The target is a transposase IS110-like N-terminal domain-containing protein from an Acidobacteriota bacterium.

Target sequence: MIIIGVDYHPSFQQIAFVDTESGEYSERQLHHSEGEAEKFYSDLKRKGANVGMEATGHARWFERLLAELGFELWIGDPAEINARRVRKQKTDRKDAELLLKLMREDRFPRI

Starting minibinder: NREILREFRDKLIEEYRYFIRTFRILIRKFRRDGSEESFQEIFENFEGFKQNILYEYRKRKRKLQ

Predicted starting complex, target first:
């Protein structure tokens, strides 16, 4: 199973993910206009995935994609996630890493 | 193909209605505070709408002959 922390923007997403069977950690950027996210997540259908992201109003298609693939999507409280952020390391990569870390430590502040 | 095209039309109408409702809210917010953040939300709403339509189109294009 793959666990994925997603820093979501309307046109792209930065992700941090780990394969729980191998322990392999990876990072990637997926641009939405060319269908990169659709391909990436569809290729995970057989392994399965748990996905975590902050609440947003701009991800309707992404929520539908994950639901159709049967993946669990955890929607996190932005204020609680921000309270756990390291101040001087606010980047898309670090935001995705934080979400993944909170999921793995069973500390993800689900709404 | 006729069922697929009807589903696509219905989804486009649904996405347009969601976009317009959100756009009206964001316009009112921007008129109240004039902030750069509120203005950026308007542009993000357009980008989100574009991505929603592109996704629905690609999904159905794969089903068509």
């Amino acid at each position: 199973m793959i666990i994925i922390g997603v820093d979501y923007h309307p046109s792209f997403q930065q992700i941090a993910f780990v394969d729980t069977e191998s322990g392999e950690y990876s990072e990637r950027q997926l641009h939405h206009s060319e269908g990169e996210a659709e391909k990436f997540y569809s290729d995970l259908k057989r392994k399965g995935a748990n996905v975590g992201m902050e609440a947003t109003g701009h991800a309707r298609w992404f929520e539908r994609l994950l639901a159709e693939l049967g993946f669990e999507l955890w929607i996190g409280d932005p204020a609680e996630i921000n309270a756990r952020r390291v101040r001087k390391q606010k980047t898309d990569r670090k935001d995705a890493e934080l979400l993944l870390k909170l999921m793995r430590e069973d500390r993800f502040p689900r709404i | 193909n006729r069922e697929i095209l009807r589903e696509f039309r219905d989804k486009l109408i649904e996405e347009y209605r969601y976009f317009i409702r959100t756009f009206r809210i964001l316009i009112r917010k921007f008129r109240r505070d004039g902030s750069e953040e509120s203005f950026q939300e308007i542009f993000e709403n357009f980008e989100g709408f574009k991505q929603n339509i592109l996704y629905e189109y690609r999904k159905r294009k794969r089903k068509l002959q």

None of these binders was made or assayed, so every structure and every effect on binding is a prediction.

The first mutant, Q51N in the binder's second helix, ranked lower than the starting design, which remained the template. Glutamine had rested against target H32 and hydrogen-bonded to both the backbone and side chain of target S33. Asparagine, one carbon shorter, still touched H32 but bonded to the backbone of target P10 instead. Losing hold of S33 was the likely cost.

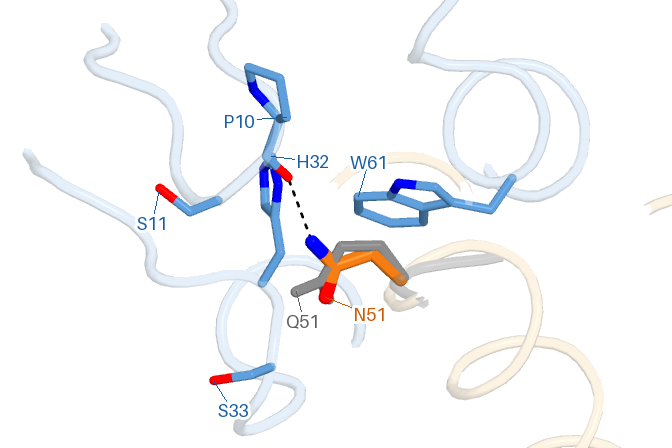
Q51N near target P10, H32 and S33, with the old side chain gray, the new one orange and the target's residues blue. Only one of the repeated predictions is pictured each time, with dashes for its possible hydrogen bonds; the discussion ignores those that don't recur across predictions.

K59G, further along that helix, left predicted binding essentially unchanged and was not adopted. Glycine gave up the lysine's salt bridge to target E68, and binder E14 lost its bridge to target R64. Neither pairing seemed to matter much, as is common for salt bridges exposed to water.

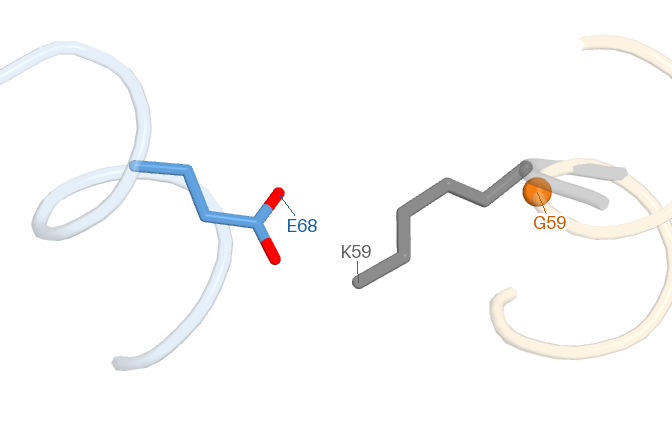
K59G beside target E68.

Predicted binding was weaker with E15V, in the first helix. The glutamate had formed salt bridges with target R60 and R64, whereas valine made no lasting contact. Binder K59 and binder R60 also ended up near target R64, positive against positive. This arginine-rich patch appeared to need an acidic partner.

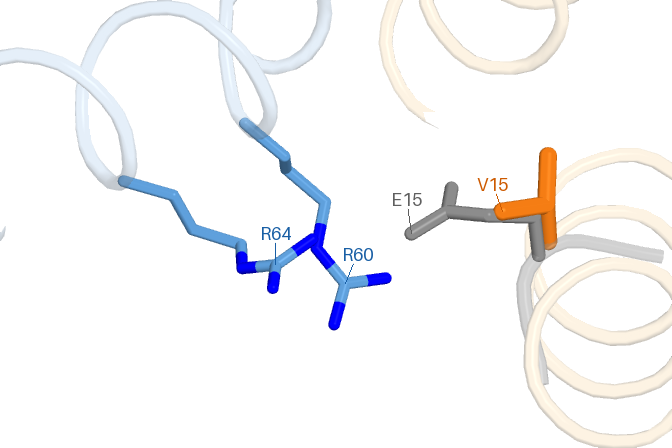
E15V facing target R60 and R64.

The second-helix mutant R58K ranked far lower. Arginine had hydrogen-bonded to the backbone of target H32 and S33 while pairing with target E38. With lysine, no reliable bound arrangement emerged. Since the charge was preserved, the site probably depended on arginine's broad guanidinium group, which can donate hydrogen bonds in several directions at once.

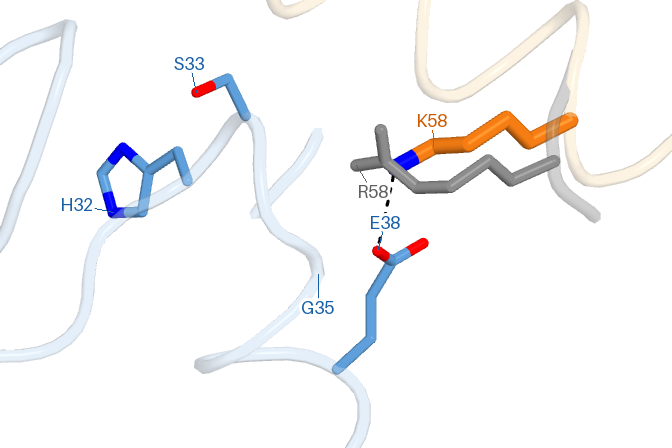
R58K among target H32, S33 and E38.

K11Q was expected to help, and it became the template. This first-helix lysine had sat close to the like charge of target R64, which the neutral glutamine only grazed. Relief of that repulsion was the simplest explanation. Binder E15 and N45 also settled against target R60 and H58, respectively, although binder E14 lost its bridge to R64.

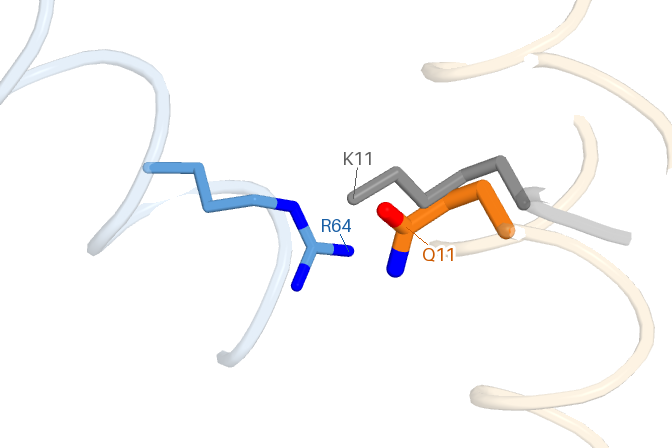
K11Q next to target R64.

With R58E, predicted binding was far weaker, and the model could not place the binder with confidence. In the template's arrangement, glutamate would have faced the negative charge of target E38, with no hydrogen bonds to donate to the backbone of target H32 and S33. Like the lysine mutant, it pointed to a specific need for arginine.

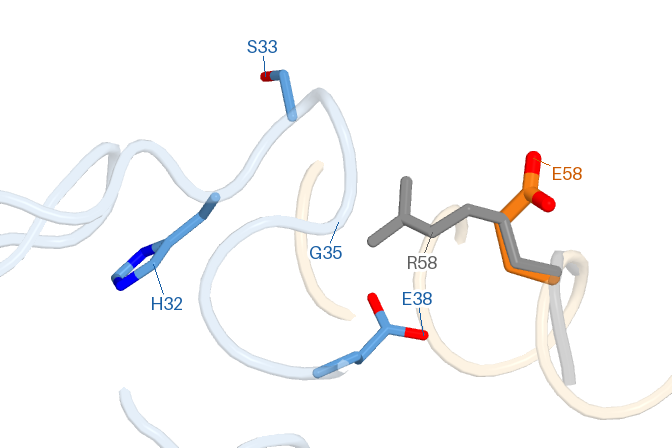
R58E laid onto the template's pose, with target H32, S33 and E38.

Y55N, in the second helix, was expected to hurt badly. The tyrosine had lain against target E38, W61 and L65 and hydrogen-bonded to target E68. The mutant had no dependable docking position, presumably because a small polar side chain could not cover the hydrophobic surface of W61 and L65 as the ring had.

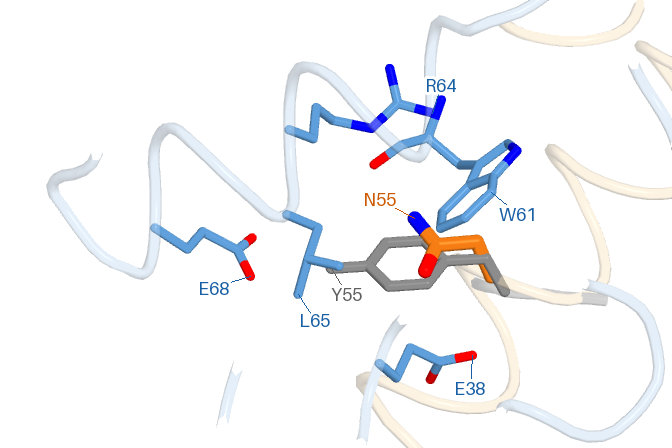
Y55N superimposed on the template's pose, with target E38, W61, L65 and E68.

Q51S ranked below the template. Serine bonded only to the backbone of target P10, abandoning the glutamine's packing against target S11 and H32 and its hydrogen bonds to S33. Binder E47 also slipped off P10, and binder E15 stopped packing against target R60. Again, a shorter side chain seemed to fall short of S33.

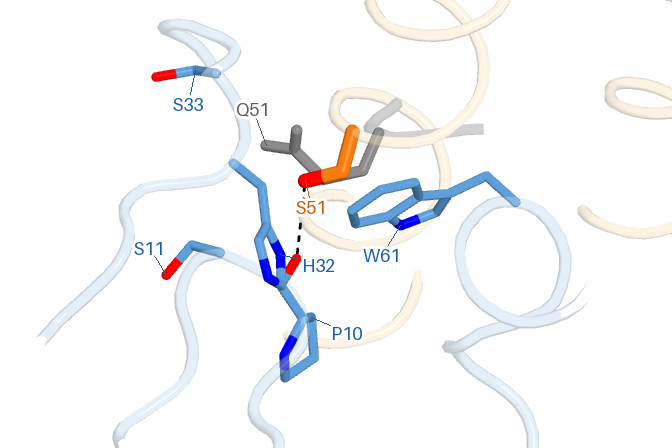
Q51S near target P10, S11, H32 and S33.

Predicted binding grew stronger with N52S, which was carried forward. This second-helix asparagine had packed against target W61 and hydrogen-bonded to its backbone, while serine hardly reached it. Binder E15 lost its packing against target R60 as well. The contacts did not explain the gain, though a smaller residue may have eased crowding.

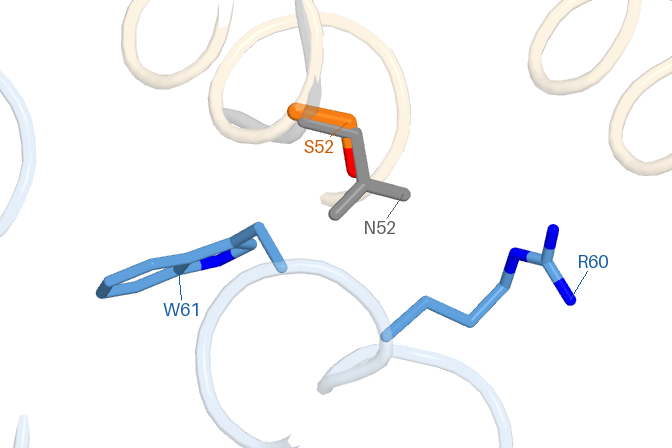
N52S beside target R60 and W61.

One helical turn earlier, G48S ranked higher and joined the template. Glycine had only brushed target P10 and H58, but serine nestled against H58 and hydrogen-bonded to its backbone. Binder Q11 also came to rest on target R64. The small polar side chain plausibly filled a gap, and replacing flexible glycine may have steadied the helix.

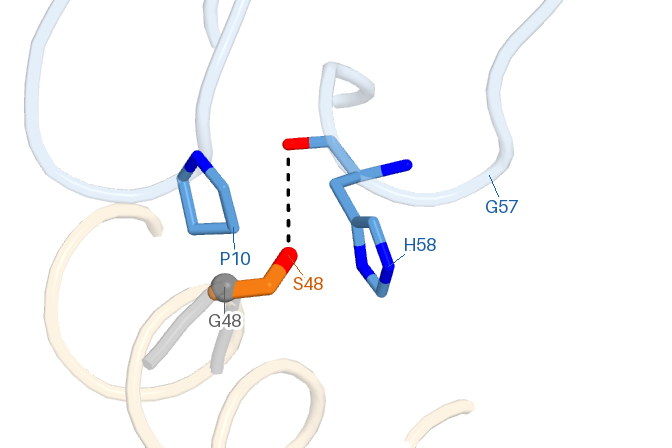
G48S near target P10, G57 and H58.

The neighboring mutation E47P was expected to hurt. Glutamate had packed against target P10 and S11, and proline made only glancing contact with them. Binder Q51 lost its bond to the S33 side chain, and new hydrogen bonds from Q51 to target H32 and E38, and from binder S48 to target H58, did not compensate. Proline lacks a backbone amide hydrogen, so it may also have disturbed the helix.

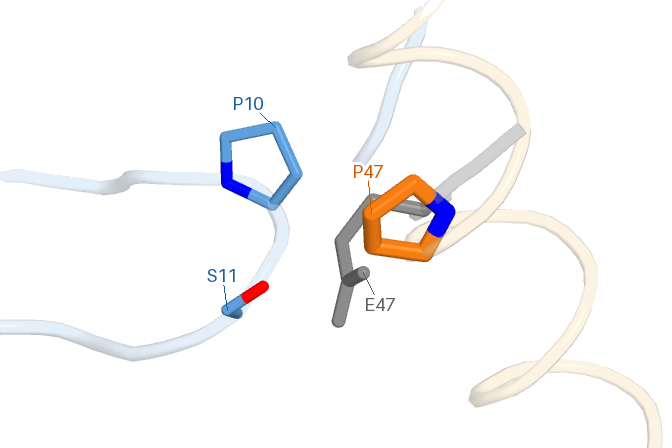
E47P beside target P10 and S11.

L54P ranked far lower than the template. The leucine's contact with target S33 disappeared, and binder Q51 lost its packing on target H32 and its bond to the S33 side chain. Binder E15 and E44 gained contacts with target R64 and H58, to no avail. A proline here probably distorted the stretch of helix carrying Q51, Y55 and R58.

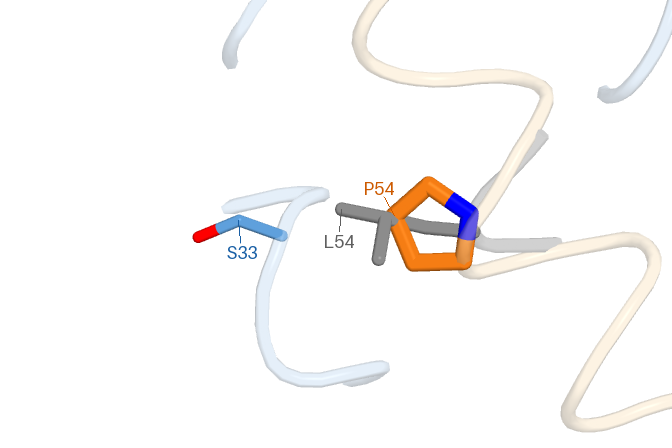
L54P next to target S33.

When Q51N was tried on the template containing Q11, S48 and S52, predicted binding stayed about level, and glutamine was retained. Asparagine gave up the contact with target W61 and the bond to the S33 side chain. It again touched target H32 and bonded to the P10 backbone, but this time it also reached the backbone of S33. That bond may explain why the same mutation was tolerated in new surroundings.

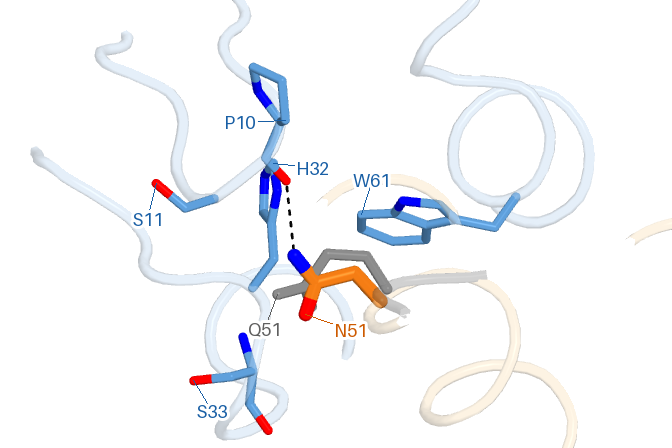
Q51N on the updated template, near target P10, H32, S33 and W61.

R60M, in the binder's second helix, was expected to help and gave the new template. The binder's arginine had been near target R64, whereas methionine had no persistent target contact. Binder K59 no longer crowded R64 either, and binder E15 regained its salt bridge to it. As with K11Q, the benefit seemed to come from removing repulsion.

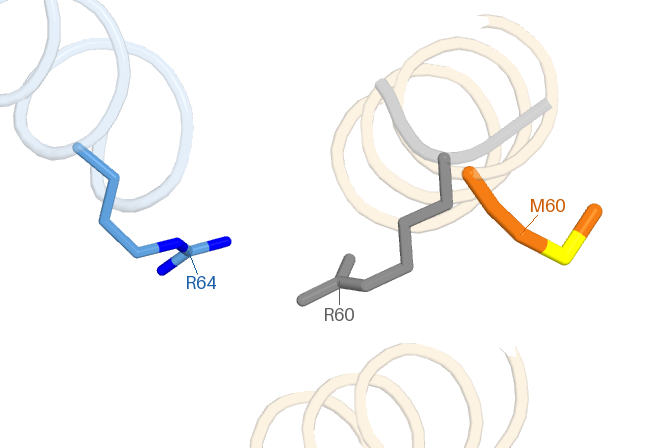
Binder mutation R60M near target R64.

E15D ranked about level with the template and was set aside. The shorter aspartate lost the salt bridge to target R60 but held the one to R64. Alongside the valine result, this suggested that negative charge mattered more here than length.

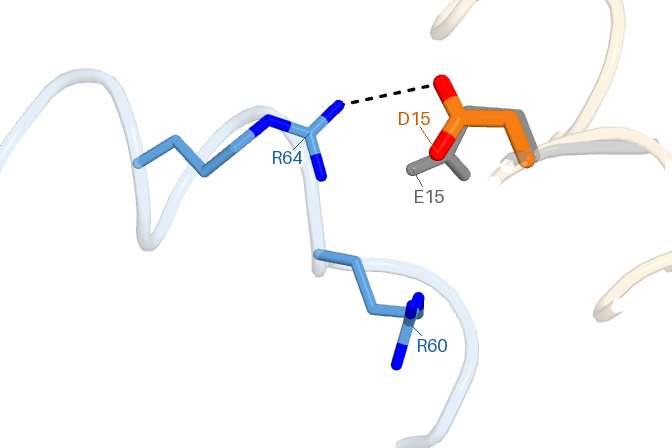
E15D facing target R60 and R64.

Predicted binding weakened with E14W, so the template stood. This first-helix glutamate had scarcely touched target R60. Tryptophan packed against it, but binder Y18 lost its hydrogen bond to the backbone of target G57. The bulky ring may have traded away a better interaction, and it also removed an acid near the target's arginines.

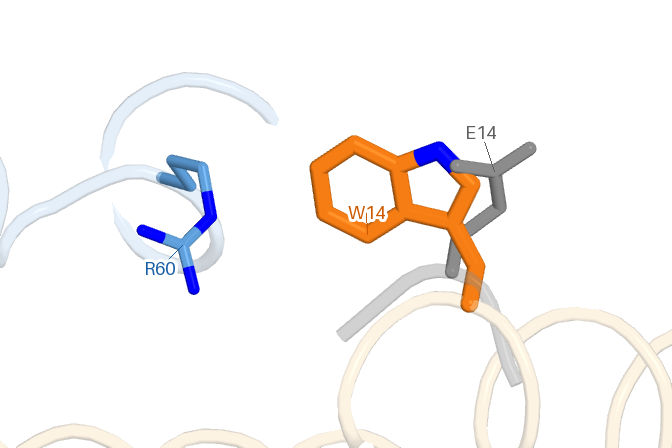
E14W beside target R60.

The best design combined K11Q, G48S, N52S and R60M. It ranked far higher than the starting binder, and its interface was predicted with confidence.

Final sequence: NREILREFRDQLIEEYRYFIRTFRILIRKFRRDGSEESFQEIFENFESFKQSILYEYRKMKRKLQ

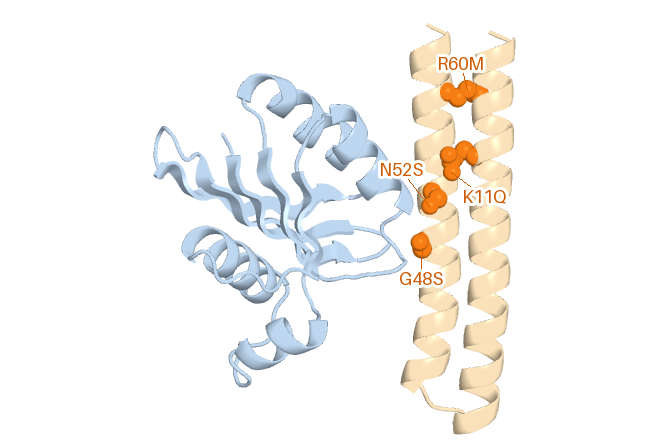
The final complex, with the target pale blue, the binder pale orange and the mutated side chains as orange spheres.

The predictions favored an interface anchored on the binder's second helix, with arginine at 58 for target H32, S33 and E38, and the tyrosine ring at 55 over target W61 and L65. Position 51 did best with a polar side chain that reached target S33, most consistently glutamine. Serine was preferred at 48, against target H58, and at 52, beside W61.

Facing target R60 and R64, the predictions favored an acid at binder position 15 and uncharged residues at 11 and 60, while the lysine at 59 was dispensable. They argued against positive charge at 11 and 60, against tryptophan at 14, where it came at the expense of binder Y18's backbone bond to the target, and against proline at 47 or 54 in the binding helix.